Scientist: How does a small helical protein grip a site where exposed hydrophobic side chains sit among lysines and arginines? It has to cover the greasy surface without stranding a charge away from water. The target is peptidyl-tRNA hydrolase from Rhodoblastus sphagnicola, and the binder is a 65-residue minibinder.

Target: MRLEVGRRCAGGSVAGKSGRTGIALRRLENQGYIARMKQVLLVNSALALPPGKMAAQVAHASIAAFLVATNANRQKWLDVGMPKIVLDGQNEAQLDMMLRRAREADIPAYLVRDAGRTVVAAGTVTCLGLGPAPIREIDALTGALVLLK

Starting binder: MDDDDDLKEALIRIFIALVEAFSGDSSKNEALIREFLEKVDGKDAEATADIMFEFFEELDDRRNS

Here is the predicted structure of the unmutated complex.
């Protein structure tokens, strides 16, 4: 999870080598199943939780989703540096819908609910963890739903 | 991930990454990580995960107090 991994995420280089770009993409695709894993964490932004409380909910979702993922996906995700993406999940209804769709697609998911202390009503949905799982499978869920909302 | 030691190591890596991602206060992060590592010393992966969940619940409460 060092800076070296982050360098590959910024594809902003000016294209002077069109043929070389095509070759690099094919090499990444050939290793894609191992190198293209992620975890997505959807936040109930409607709650407007303070940043520290939100971070704790995201942390809980990340660990709990990891624990329900397959051993193969866990290992692949660890091998590529545990990429995590936090997205705006909007509200509880959207998180509930996403959980249902993840289950229908057999994607490991964990829904975090607040314990009902002094902050919000008991059982309030705060965050949904998805994966780790192949990027292609997660994008089929989150890409389409996020764009449609 | 069949080996308990491998799973525990993975959980510790995840814990550290999350703590560091959510706070830039390196002194507080080091103290939290040290406390966590002391709590999980000698524990198996299952106990380590249980301690992680308790830790995040306590951290959430402390930040809202």
């Amino acid at each position: 999870m060092r800076l070296e991994v982050g360098r590959r995420c910024a594809g902003g280089s000016v294209a002077g080598k069109s043929g070389r770009t095509g070759i690099a993409l094919r090499r990444l695709e050939n290793q894609g199943y191992i190198a293209r894993m992620k975890q997505v964490l959807l936040v109930n932004s409607a709650l407007a939780l303070p940043p520290g409380k939100m971070a704790a909910q995201v942390a809980h979702a990340s660990i709990a989703a990891f624990l329900v993922a397959t051993n193969a996906n866990r290992q692949k995700w660890l091998d590529v540096g545990m990429p995590k993406i936090v997205l705006d999940g909007q509200n509880e209804a959207q998180l509930d819908m996403m959980l249902r769709r993840a289950r229908e697609a057999d994607i490991p998911a964990y829904l975090v609910r607040d314990a009902g202390r002094t902050v919000v009503a008991a059982g309030t949905v705060t965050c949904l963890g998805l994966g780790p799982a192949p990027i292609r499978e997660i994008d089929a869920l989150t890409g389409a739903l996020v764009l449609l909302k | 991930m069949d080996d308990d030691d491998d799973l525990k190591e993975a959980l510790i890596r995840i814990f550290i990454a999350l703590v560091e991602a959510f706070s830039g206060d390196s002194s507080k992060n080091e103290a939290l990580i040290r406390e966590f590592l002391e709590k999980v010393d000698g524990k198996d992966a299952e106990a380590t995960a249980d301690i992680m969940f308790e830790f995040f619940e306590e951290l959430d409460d402390r930040r809202n107090s």

Colleague: Every structure here, and every gain, loss or lack of change, is a computational estimate rather than a measurement. The binder starts with helices 1 and 3 against a mostly helical site that includes the target's A59, I63, F66 and W77.

Scientist: What does the binder mutation F53Y, in helix 3, do?

Colleague: The modelled interface improves, making this candidate the running best. Tyrosine keeps the ring against target H60 and I63 but gives up A64 and L67. Elsewhere, binder L7 reaches target L67, F56 reaches target A56, and E57 hydrogen-bonds to target Q57. The added hydroxyl may favor a slightly different seating of the binder.

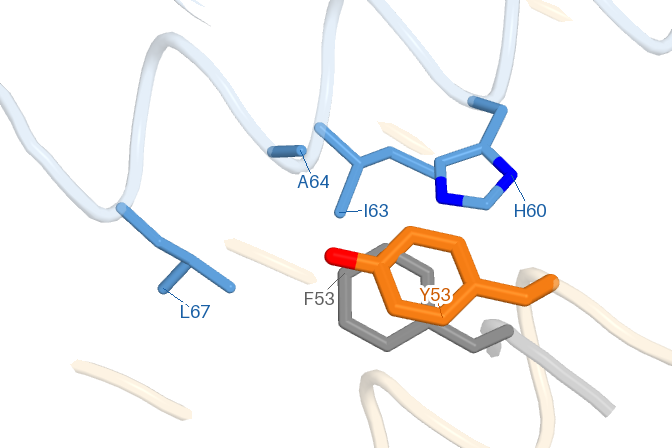
F53Y beside target H60, I63, A64 and L67, with the old side chain gray, the new one orange and target residues blue. Each close-up shows one of several predicted models, with close polar atoms joined by dashes; the discussion ignores those that don't recur across predictions.

Scientist: What about F22A, in helix 1?

Colleague: Computed binding goes down sharply. Phenylalanine covers target A55 and A59, whereas alanine makes no lasting contact. Such small target side chains probably leave room that the binder must fill with something large.

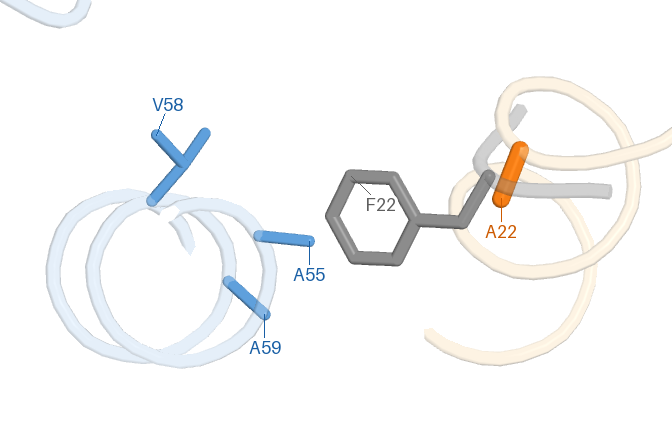
F22A with target A55, V58 and A59.

Scientist: And L18M, a turn earlier?

Colleague: It underperforms in silico. Methionine keeps target A59 and I63 but loses S62 and K84, and the salt bridges from binder D60 and D61 to target K53 disappear. Branched leucine seems to fit this spot better than a flexible, unbranched chain.

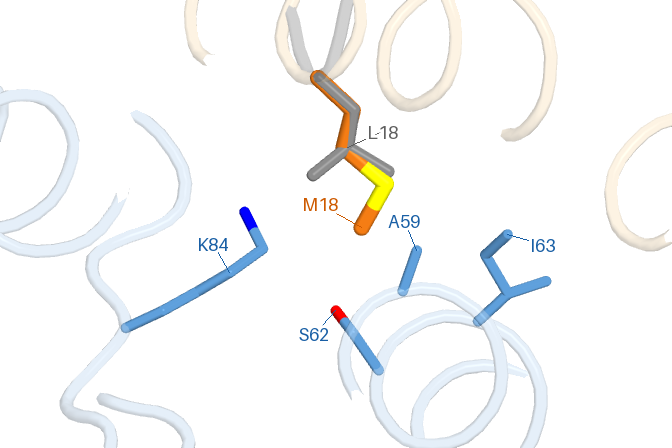
L18M with target A59, S62, I63 and K84, the old binder laid onto the new pose.

Scientist: How does L11V fare, also in helix 1?

Colleague: The modelled interface deteriorates badly. Leucine rests against target F66 and L67, but with valine the binder has no reliable placement, so there are no new contacts to read. Valine is shorter and less suited to helices, and either could matter.

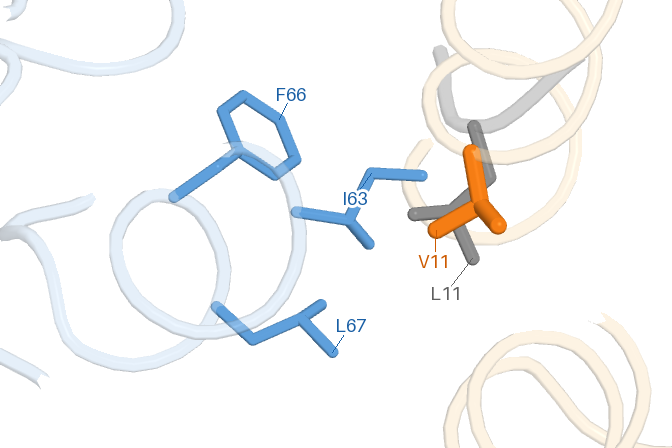
L11V with target I63, F66 and L67.

Scientist: Suppose helix 1 takes L7Q and A17H together.

Colleague: That candidate is expected to be a much weaker binder, and its position is again uncertain. Binder L7 lies against target F66 and L67, while A17 only grazes target M82 and K84. Glutamine could spoil a hydrophobic contact, or histidine could crowd a tight space, but the pair doesn't separate these possibilities.

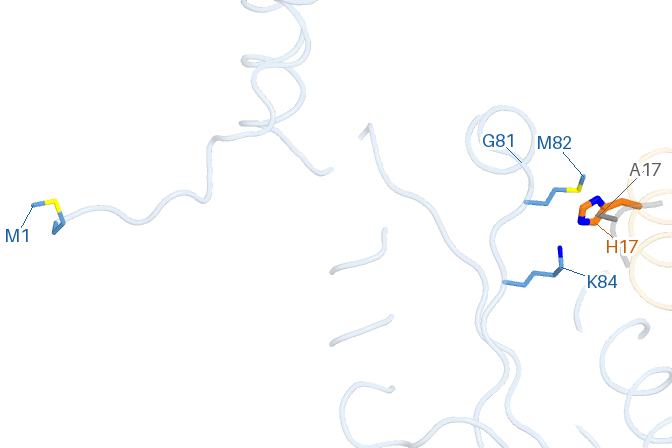
A17H with target M1, G81, M82 and K84.

Scientist: What happens with I14L and A17S in that helix?

Colleague: Computed binding goes up, and both join F53Y in the running best. Leucine keeps isoleucine's contacts with target F66 and W77 and adds I63 and M82. Serine settles against target M82 and hydrogen-bonds to K84, offering the lysine a polar partner with little added bulk. Both changes look useful, though neither can take the credit alone.

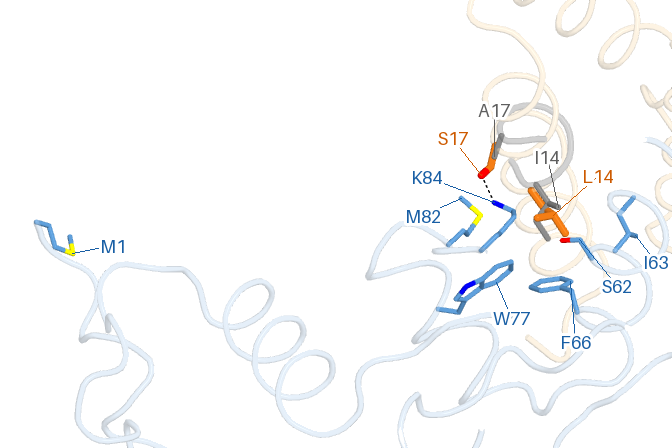
I14L and A17S with target I63, F66, W77, M82 and K84.

Scientist: And L18W with M52L, one in each contacting helix?

Colleague: The pair underperforms in silico by a wide margin. Tryptophan reaches target L41 and V58 and hydrogen-bonds to S62, but loses I63. Binder residue 52 touches target I63 either way, while the binder's N-terminus loses its hold on target N71, R74 and Q75. The large ring may displace the binder, although M52L could contribute. New contacts don't guarantee a better fit.

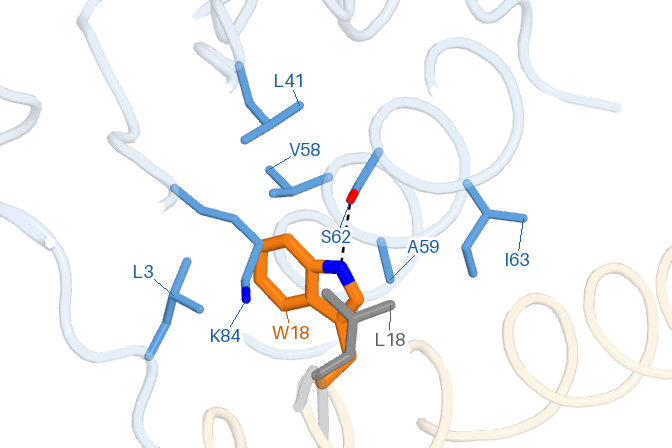
L18W with target L41, V58, A59, S62, I63 and K84.

Scientist: What about M1I at the binder's N-terminus, with R13Y in helix 1?

Colleague: The modelled interface deteriorates. Isoleucine keeps target R74 and Q75 and makes a backbone hydrogen bond to N71, but loses methionine's contact with L78. Tyrosine lies against target L78 and M82, without arginine's hydrogen bond to the L78 backbone. Either loss might be responsible.

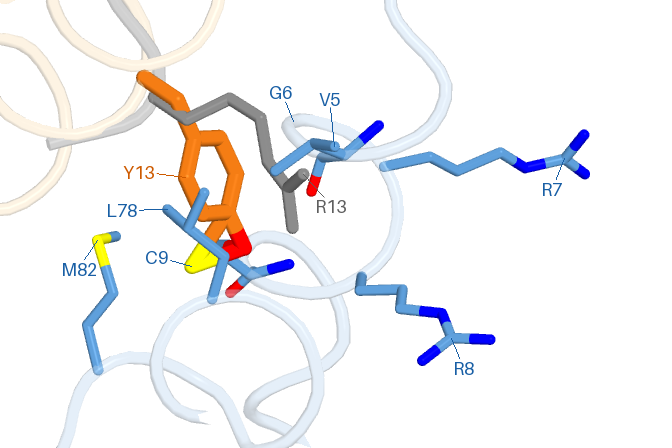
R13Y with target L78, M82 and the stretch from V5 to C9.

Scientist: How does D60G, in helix 3, turn out?

Colleague: It outperforms in silico and is carried into the running best. Aspartate touches target G52 and K53 and hydrogen-bonds to the K53 backbone, whereas glycine only brushes them. Those contacts don't explain the gain. Perhaps removing the side chain relieves crowding or the cost of partly burying a charge.

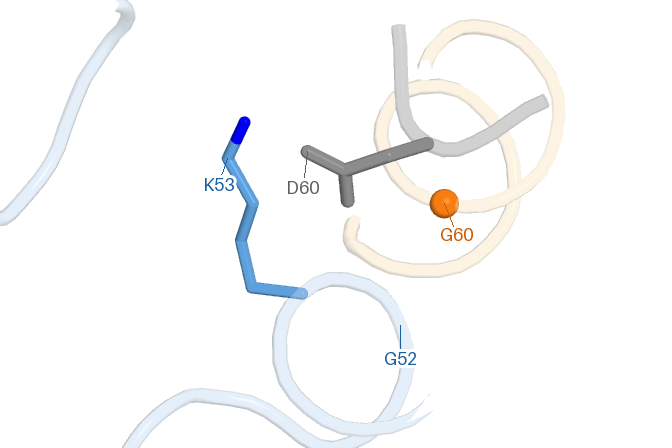
D60G with target G52 and K53.

Scientist: And R62A, two residues along?

Colleague: Computed binding is essentially unchanged, so the running best keeps arginine. Neither side chain has a lasting contact with the target, which presumably leaves little to gain or lose.

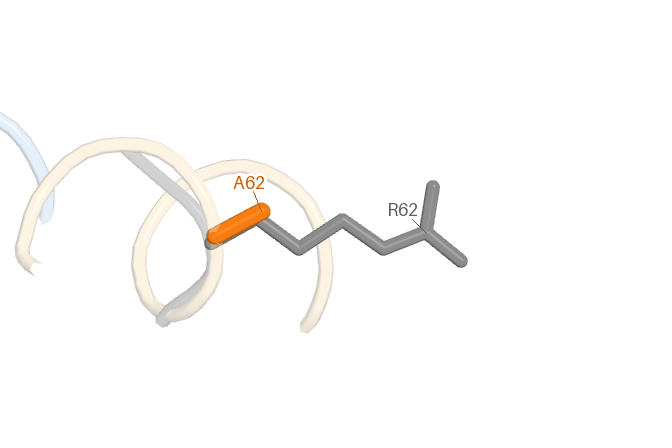
R62A, with no target residue near enough to draw.

Scientist: What does R13F do?

Colleague: The modelled interface holds about level, and the mutation isn't kept. Phenylalanine loses the hydrogen bond to the target's L78 backbone and only skims L78 and M82, while binder L7 gains contact with target F66. That hydrogen bond therefore looks dispensable, and its loss alone is unlikely to explain the M1I and R13Y result.

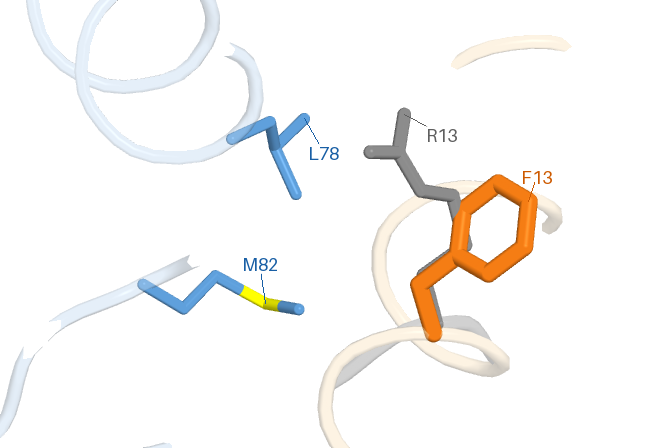
R13F with target L78 and M82.

Scientist: Take S17G together with A49K, in helix 3.

Colleague: This candidate is expected to be a weaker binder. Glycine loses the hydrogen bond to target K84 and hardly meets M82, though lysine touches target L67 more than alanine does. Binder L14 also loses target M82, and binder A10 loses L78, while R13 gains a salt bridge to target D79. Glycine may loosen helix 1, but a charge beside L67 could also be costly.

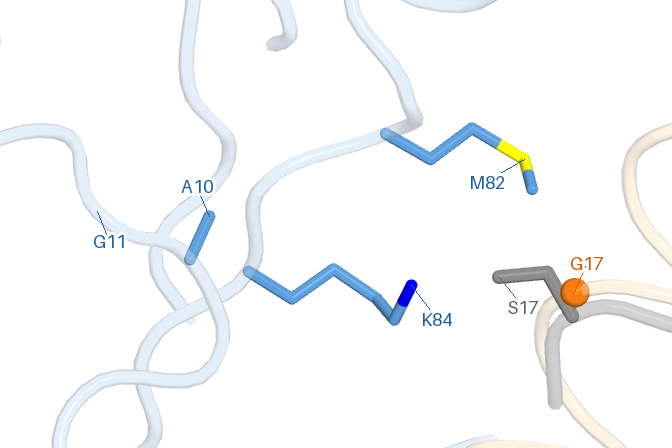
S17G with target A10, G11, M82 and K84.

Scientist: What about G24H, in a binder loop, with E57Q in helix 3?

Colleague: They perform about the same as the running best in silico and aren't retained. Position 24 has no persistent target contact either way. Glutamine trades glutamate's salt bridge to target K53 and hydrogen bond to target Q57 for contact with R117, so the bridge seems replaceable.

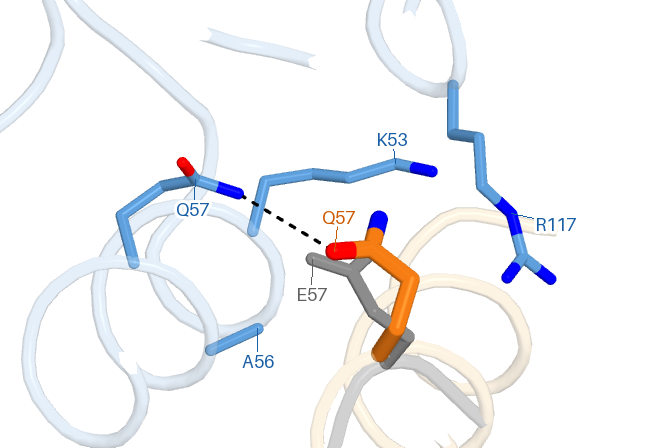
E57Q with target K53, A56, Q57 and R117.

Scientist: And E20Q, in helix 1, with E57Y?

Colleague: Computed binding scarcely moves, leaving the running best as it is. Residue 20 makes no stable target contact in either form. Tyrosine drops the same glutamate interactions, but lies against target A56 and H60 and hydrogen-bonds to H60. Position 57 apparently has a choice of partners.

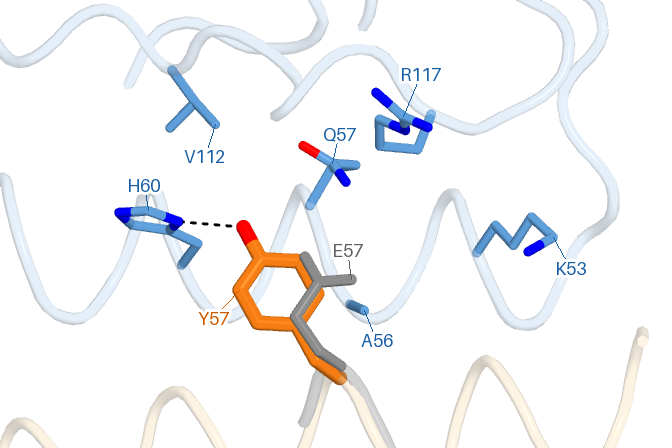
E57Y with target K53, A56, Q57, H60 and R117.

Scientist: What comes of L14Y?

Colleague: The modelled interface deteriorates severely, with no dependable binding arrangement left. Leucine nestles among target I63, F66, W77 and M82. That hydrophobic hollow accepts isoleucine or leucine, but probably lacks room for a ring carrying a polar hydroxyl.

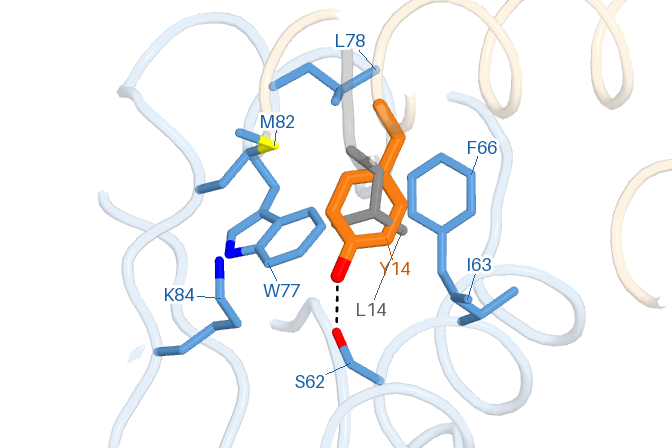
L14Y with target I63, F66, W77, L78, M82 and K84.

Scientist: How about A49S?

Colleague: Predicted binding stays about the same, so alanine remains. Both residues merely graze target L67, and a new backbone hydrogen bond between binder Y53 and target H60 brings no clear benefit. This edge seems to tolerate a small polar group.

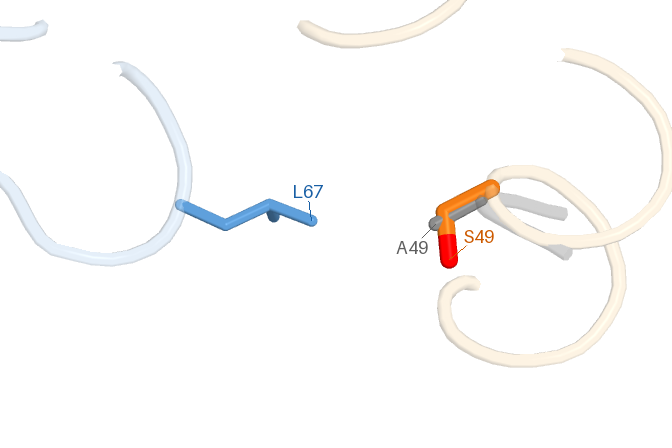
A49S with target L67.

Scientist: What about E57D with N64D, both in helix 3?

Colleague: The candidate is expected to be a stronger binder and becomes the running best. The shorter D57 leaves target K53 and Q57, hydrogen-bonding to H60 and touching R117. D64 keeps asparagine's contacts with target P50 and G52, including the G52 backbone hydrogen bond, and adds one to the K53 backbone. The Y53 backbone bond to target H60 also appears. A carboxylate suits the free amide groups at the start of a helix, which may help here, but neither mutation is tested alone.

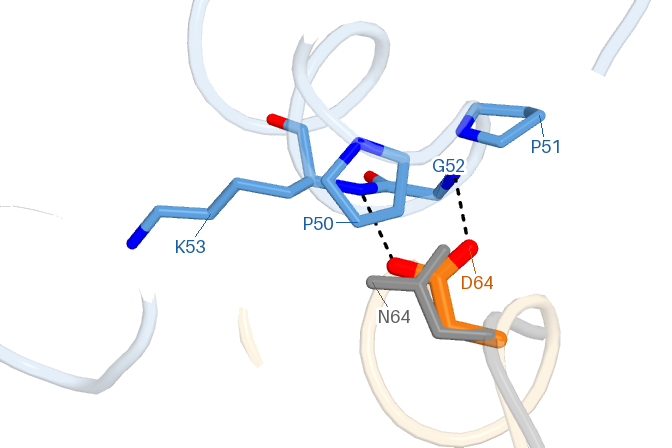
N64D with target P50, P51, G52 and K53.

Scientist: And L11W with F22L?

Colleague: Computed binding goes down steeply. Tryptophan keeps target F66 and L67 and adds I63, while leucine keeps target A55 and A59 and adds V58. The contacts don't account for the drop. Crowding at 11 or losing the flat ring at 22 could be responsible.

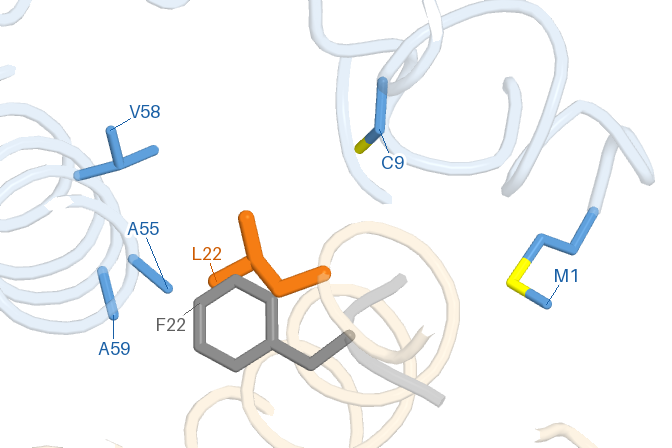
F22L with target A55, V58 and A59.

Scientist: Which design comes out best overall?

Colleague: The one carrying F53Y, I14L, A17S, D60G, E57D and N64D. It far outperforms the start in silico, and its interface is predicted with confidence.

Final binder: MDDDDDLKEALIRLFISLVEAFSGDSSKNEALIREFLEKVDGKDAEATADIMYEFFDELGDRRDS

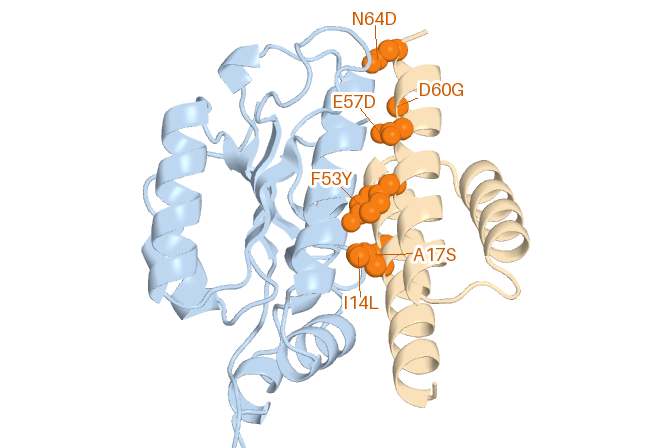
The final complex, with the target pale blue, the binder pale orange and side chains that differ from the start as orange spheres.

Scientist: So what does this target want from a binder?

Colleague: The predictions favor a closely fitted hydrophobic stripe on helix 1. That means leucine at 11 against target F66 and L67, leucine at 14 among I63, F66, W77 and M82, leucine at 18 over A59, S62 and I63, and phenylalanine at 22 over A55 and A59. Beside the stripe, small polar S17 partners target K84.

On helix 3, they favor tyrosine at 53, which joins binder M52 and F56 around target I63, and glycine over aspartate at 60. Aspartates at 57 and 64 are favored as a pair, meeting target H60 and the G52 and K53 backbone, while binder D61 pairs with target R117. Binder positions 20, 24 and 62 appear tolerant.

What the predictions suggest avoiding is shrinking binder residues 11 or 22, putting methionine at 18, or crowding 11, 14 or 18 with large rings, though the evidence against rings at 11 and 18 comes only from paired mutations.